# Shaping a helical minibinder against inosine/xanthosine triphosphatase

The starting design is a 67-residue minibinder that lays two helices against inosine/xanthosine triphosphatase, or the portion of it given here.

Target sequence: MKILVGSENPVKINCTKVAFEKFFENVEVLPFSVPSSVADQPKNEETFEGAKNRVDALKMINDKQNLNADFFVGIEGGITQLYGKWFVTGIMCIMNSSGKIGFGTAPWFELLEVMYKEIEAGLELGSVTNKYLGE

Starting design: NFMAIFLVFWYLYLKKKIKKYKRKKKKGIDDKEERFYLILEIAAYEYTKGLSDKPGNPVDRAEKALD

Binder helix 2 runs between a target helix, spanning roughly V11 to F23, and the strands that carry the target's M92, I94 and G102 to G104. Binder F36 and L40 face the strands, I39 and I42 face the helix, and Y47 touches both, while E33 forms a salt bridge with target K100. Binder helix 1 lies alongside, meeting the target's P107 and F109 near one end and its K22 and F23 near the other.

All structures and outcomes described here are computed, and none has been measured in an experiment. Each mutant is made from, and compared with, the best design so far, called the template.

## 1. S52Y

S52Y is predicted to stabilize the complex. The serine, on binder helix 2, only grazes target N130 and G134, whereas tyrosine packs against T129, N130, L133 and G134 in the target's C-terminal helix. The ring probably covers surface that a short side chain cannot reach. Y52 joins the template.

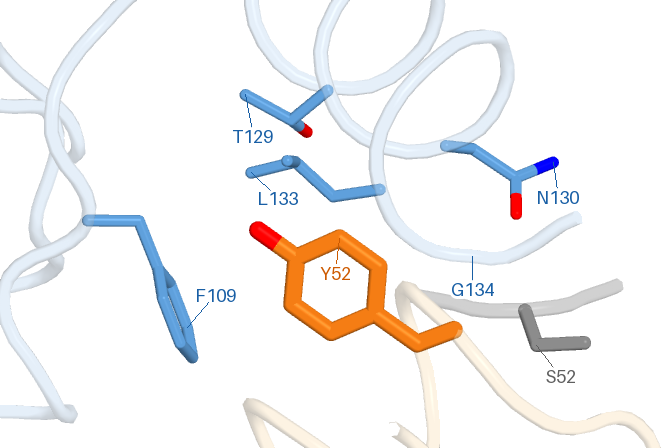
S52Y beside target T129, N130, L133 and G134, with the old side chain in gray, the new one in orange and target residues in blue. In every panel, a dashed line is a polar contact in that particular model; the text counts only contacts that most of the models share.

## 2. I42Q

With I42Q, the modelled interface deteriorates. Isoleucine on helix 2 lies against target A19, K22 and F23, and glutamine keeps the first two but loses F23. Binder I39 picks up target F24, while binder I18 and L40 let go of target K22 and G104, respectively. A polar amide seems ill suited to this largely nonpolar patch, and I42 stays.

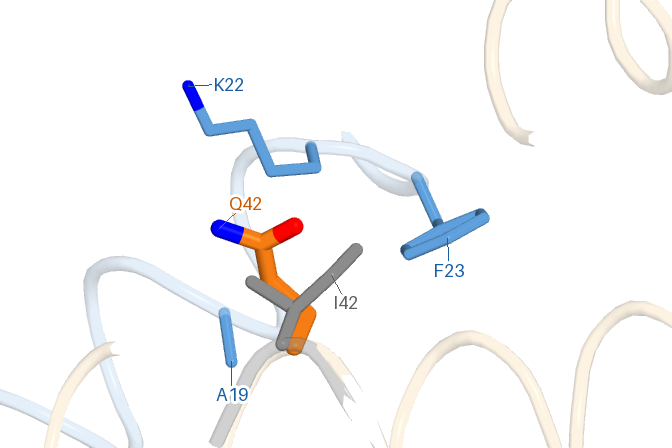
I42Q with target A19, K22 and F23.

## 3. I42V

I42V is predicted to be tolerated, with no real gain or loss. Valine touches only target A19, giving up both K22 and F23. Losing F23 is therefore unlikely to explain the glutamine result by itself, and nonpolar character appears to matter more here than reach. The template keeps isoleucine.

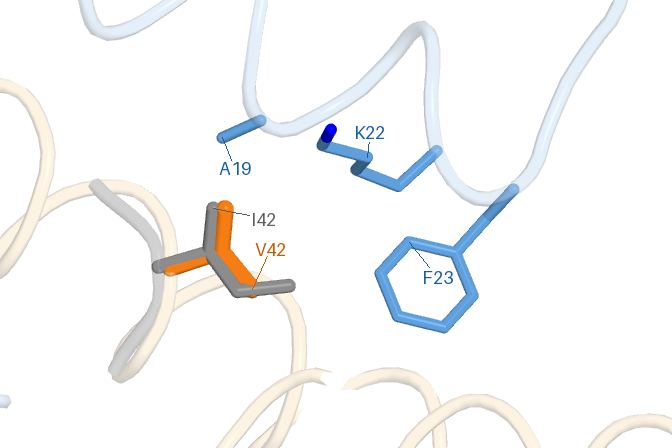
I42V with target A19, K22 and F23.

## 4. A43L

The A43L mutant is a better predicted binder. Alanine on helix 2 merely brushes target C15, A19 and M92, but leucine settles against C15, T16, A19 and V73, apparently filling spare room between the target's helix and sheet. Nearby, binder F36 gains target N96 and binder I39 gains I94, although binder A44 loses M92. L43 is carried forward.

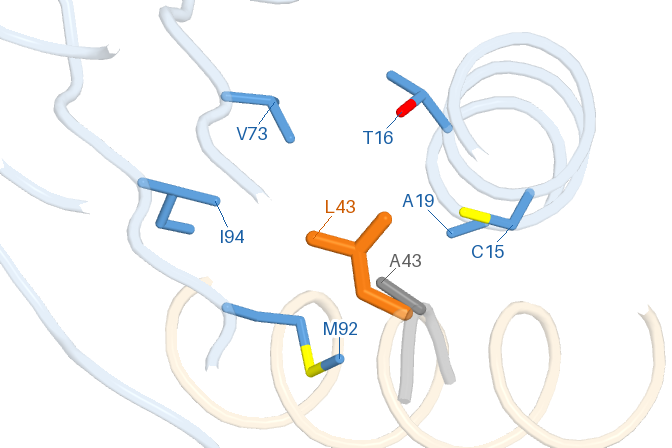
A43L among target C15, T16, A19, V73, M92 and I94.

## 5. L40A

L40A is predicted to destabilize the complex. Leucine spreads from helix 2 across target M92, I94, G102, F103 and G104, and alanine retains only glancing contact. Because glycines have no side chain, they leave a low stretch of sheet that a bulky partner can cover. New contacts from binder F36 to target F71 and binder L43 to M92 evidently do not compensate, so L40 remains.

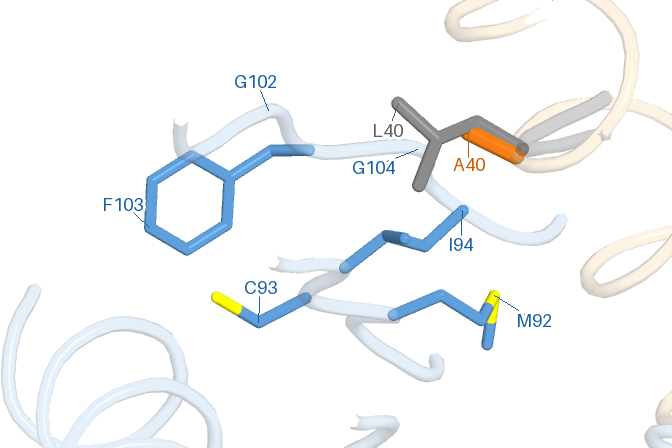
L40A over target M92, I94, G102, F103 and G104.

## 6. K27E

K27E leaves the modelled interface essentially unchanged. Neither lysine nor glutamate at this helix 1 position makes a lasting contact with the target, which is consistent with a charge reversal having so little effect. The mutation is not adopted.

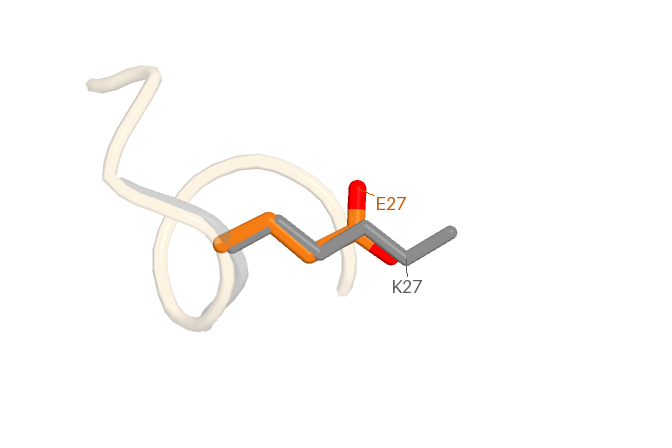
K27E, with no target residue close enough to be drawn.

## 7. K26E

The neighboring reversal, K26E, is predicted to be neutral. This side chain also stays clear of the target before and after mutation. Taken one at a time, the charges at this end of helix 1 seem to matter little, and the template stands.

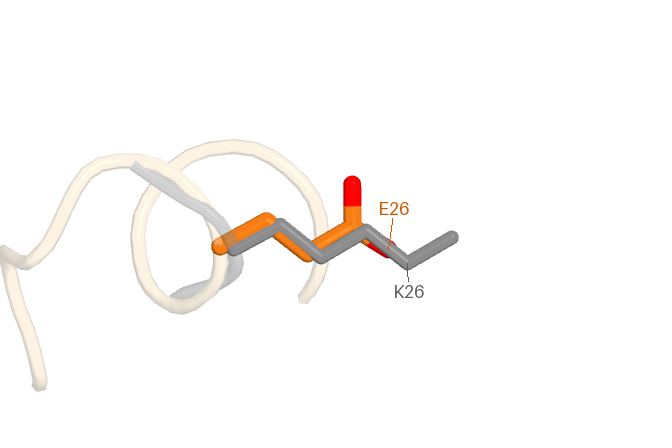
K26E, which has no target residue near enough to show.

## 8. K22D

K22D makes neither a better nor a poorer predicted binder. The binder's K22, on helix 1, hydrogen-bonds to the backbone of the target residue that also happens to be K22, and aspartate makes no persistent contact. The bond looks dispensable, perhaps because water serves an exposed backbone group about as well. Lysine is retained.

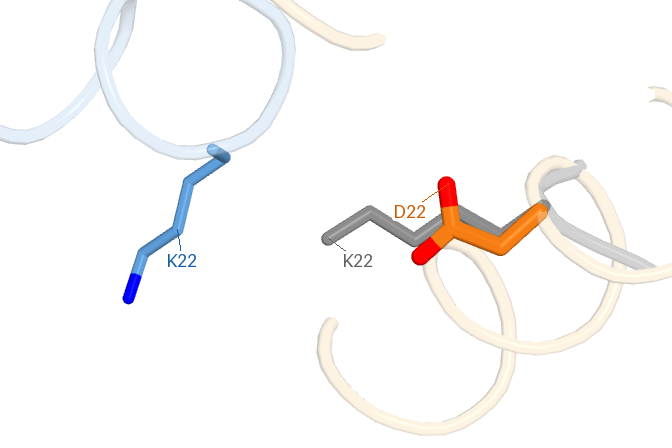
Binder mutation K22D next to the target's K22.

## 9. A4V

A4V is predicted to be advantageous. Alanine, near the start of helix 1, lightly touches target E135, while valine has no consistent partner on the target. The contacts do not explain the gain. An effect on the binder's own packing is possible, but that is conjecture. V4 enters the template, alongside L43 and Y52.

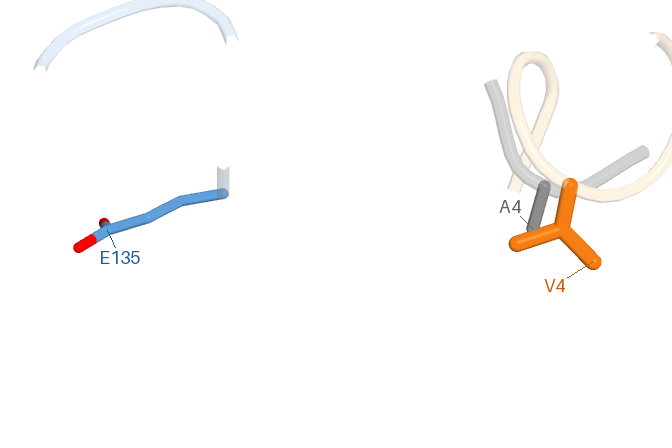
A4V near target E135.

## 10. Y52W

Y52W yields a poorer predicted binder. In the current template, Y52 rests on target F109, L133 and G134. Tryptophan keeps G134 and hydrogen-bonds to the backbone of L133, but no longer packs on F109 or L133, while binder L43 gains target M92. The larger ring seems to fit this surface less well, despite the new bond. Tyrosine stays.

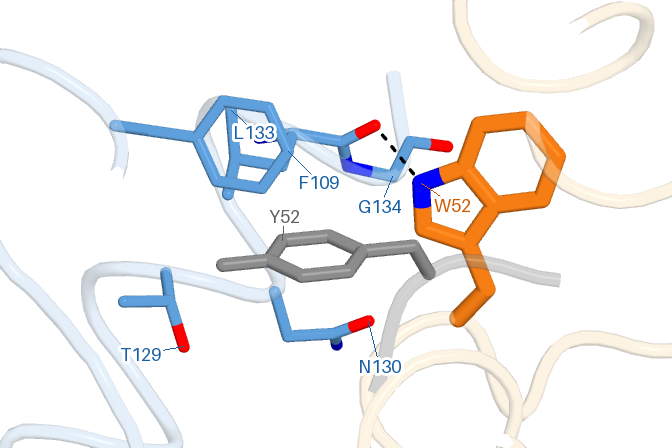
Y52W with target F109, T129, N130, L133 and G134.

## 11. Y52N

The modelled interface deteriorates with Y52N. Asparagine loses the packing on target F109, L133 and G134 and establishes nothing in its place. Together with serine and tryptophan, this suggests that the position needs both enough nonpolar surface and a suitable shape. Y52 is kept.

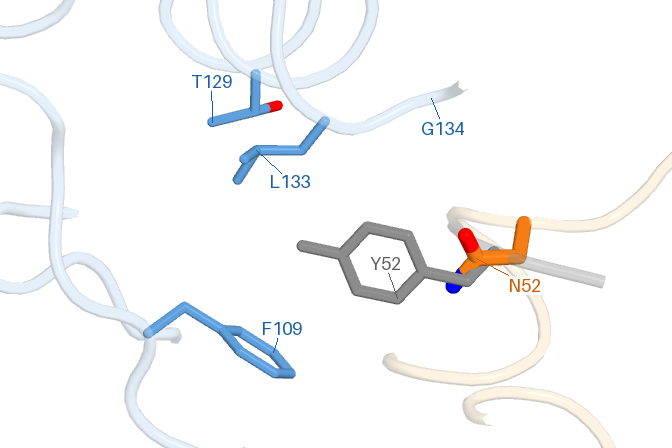
Y52N with target F109, T129, L133 and G134.

## 12. F6Q

F6Q is predicted to be damaging. Phenylalanine on helix 1 packs against target P107, a common and favorable pairing of aromatic and proline rings. Glutamine leaves the proline and only skims F109. Binder L43 gains target M92, but the lost ring packing probably outweighs this, and F6 remains.

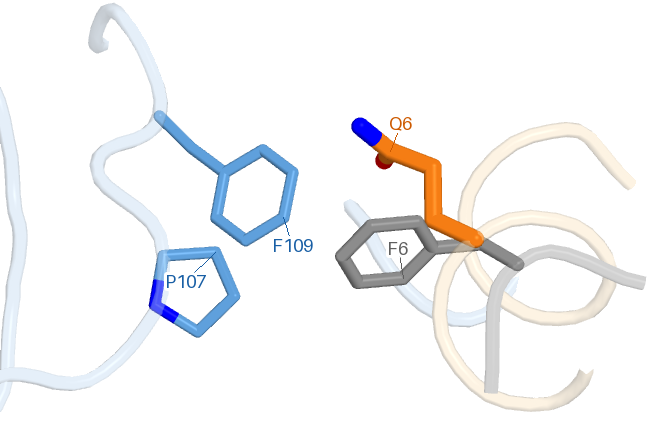
F6Q beside target P107 and F109.

## 13. Y47A

Y47A is predicted to destabilize the complex severely. From helix 2, tyrosine bridges V11, K12 and C15 on the target's helix and I75 and M92 on its sheet. Alanine is left with faint contact to C15 and M92. Although binder L43 now packs on M92, much of the space the ring filled is presumably empty. The template keeps Y47.

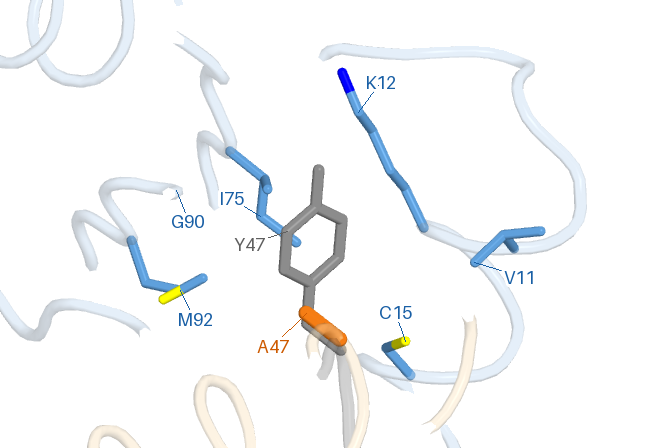
Y47A among target V11, K12, C15, I75, G90 and M92.

## 14. L51K

The L51K mutant is a poorer predicted binder. Leucine on helix 2 only grazes target V11, and lysine adds equally tenuous contacts with G126, T129 and N130. Elsewhere, binder L43 gains target I75 and M92 and binder K54 gains E135, while binder Y37 loses a hydrogen bond that it makes to target K100 in the template. An unpaired charge near V11 may be costly, but the contacts give no clear answer. L51 stays.

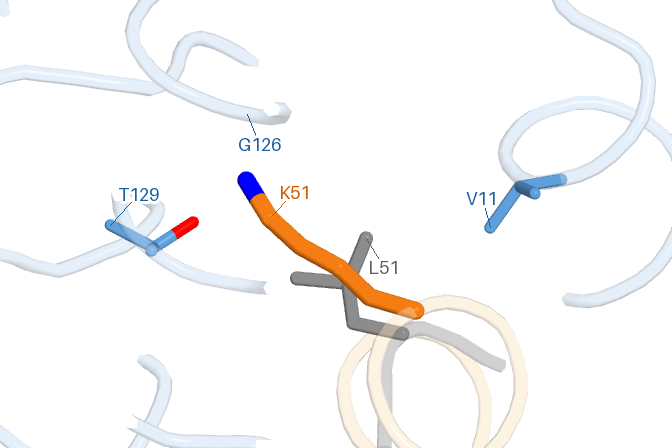
L51K near target V11, G126 and T129.

## 15. Y47L

Y47L is predicted to be damaging, though less so than alanine at this position. Leucine holds on to target C15 and I75 but loses V11, K12 and M92. Binder A44 picks up M92, and the bond from binder Y37 to target K100 disappears. The order of tyrosine, leucine and alanine suggests that this site rewards being filled more completely. Y47 is retained.

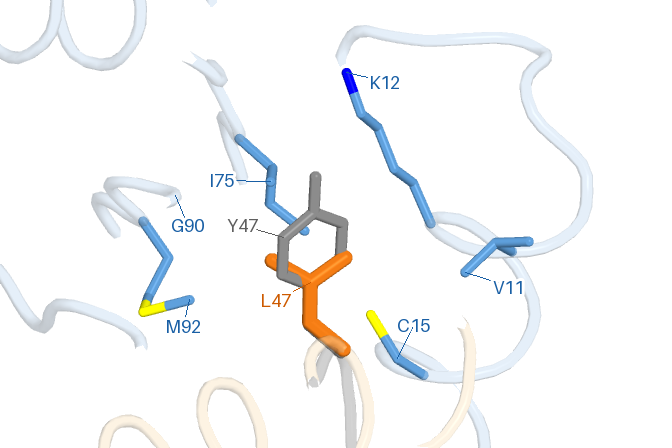
Y47L among target V11, K12, C15, I75, G90 and M92.

## 16. F36Y

With F36Y, the modelled interface deteriorates sharply. Phenylalanine on helix 2 nests among target I94, N96, K100, I101 and G102. Tyrosine hydrogen-bonds to the backbone of I94 and G102, but its packing shrinks to those same residues. Binder Y37 comes away from target K100 and binder I39 from I94, while binder L43 gains I75, M92 and I94. Accommodating the hydroxyl probably shifts the ring and its neighbors, at a cost the new bonds cannot repay. F36 stays.

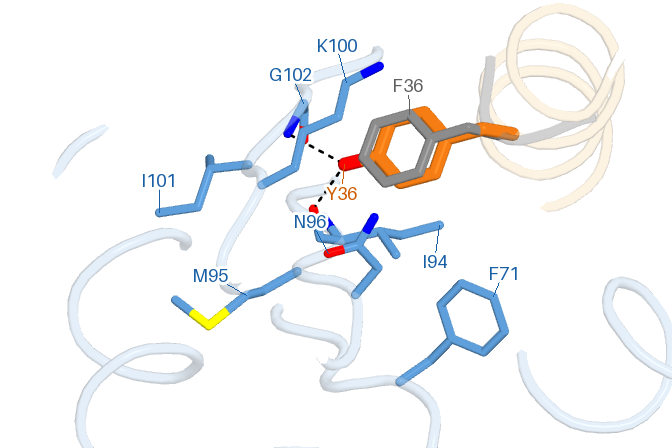
F36Y with target F71, I94, N96, K100, I101 and G102.

## 17. L43A

The reversion L43A is predicted to destabilize the complex. Leucine's packing on target C15, T16 and A19 gives way to light touches on C15, A19 and M92. Binder F36, Y37 and I39 lose, respectively, target N96, the hydrogen bond to K100, and I94. Binder A44 regains M92 and K54 bonds to the backbone of target G134, apparently without making up the difference. This agrees with mutant 4, and L43 remains.

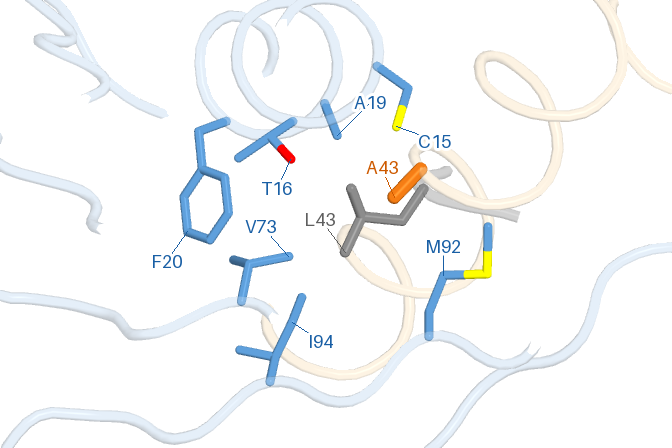
L43A among target C15, T16, A19, V73, M92 and I94.

## 18. F36L

F36L gives a much poorer predicted binder. Leucine keeps target I94 but loses N96, K100, I101 and G102. As with tyrosine, binder Y37 parts from target K100 and binder L43 gains I75, M92 and I94. Hydrophobicity alone seems insufficient, since the site appears to need a flat ring with no polar tip. The template keeps F36.

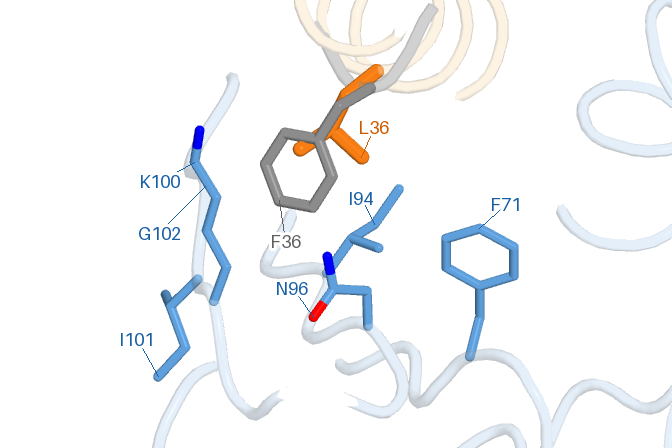
F36L with target F71, I94, N96, K100, I101 and G102.

## The final design

The best design is A4V+A43L+S52Y. It is a far better predicted binder than the starting design, and its interface is modelled with confidence.

Final sequence: NFMVIFLVFWYLYLKKKIKKYKRKKKKGIDDKEERFYLILEILAYEYTKGLYDKPGNPVDRAEKALD

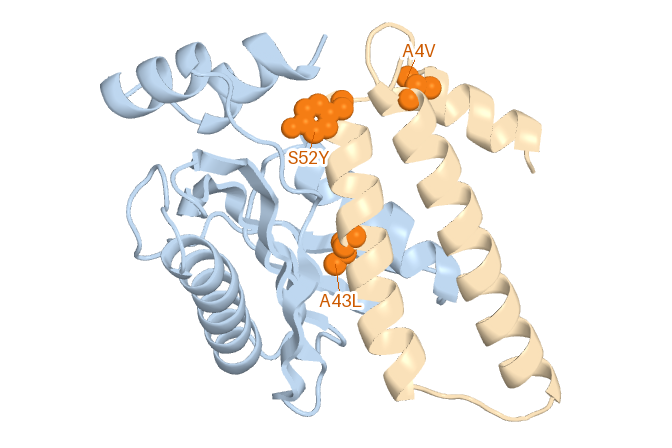
The final complex, with the target in pale blue, the binder in pale orange and the side chains that differ from the start as orange spheres.

## What this target wants from a binder

The predictions favor a helix that fills the largely nonpolar groove between the target's helix and sheet. Binder positions 36 and 47 are the most sensitive of those tested. Position 36 does best with phenylalanine, lying against target I94 and K100 to G102, and position 47 with tyrosine, reaching from target V11 and C15 across to I75 and M92. Between them, leucine is favored over alanine at both 40 and 43, while 42 accepts either isoleucine or valine.

Beyond the groove, the predictions favor tyrosine at binder position 52, against target F109, L133 and G134, and phenylalanine at 6, against target P107. They also prefer valine at 4 and leucine at 51, for reasons the contacts leave open. The binder's lysines at 22, 26 and 27 can each be made acidic with little predicted effect.

The changes to avoid are shrinking the side chains at 36, 40, 43 or 47, putting polar residues at 6, 42 or 51, and replacing Y52 with a small polar residue. Nor is a bigger ring with a new hydrogen bond a safe bet: F36Y and Y52W both gain bonds to the target's backbone, yet both lose packing and are poorer predicted binders.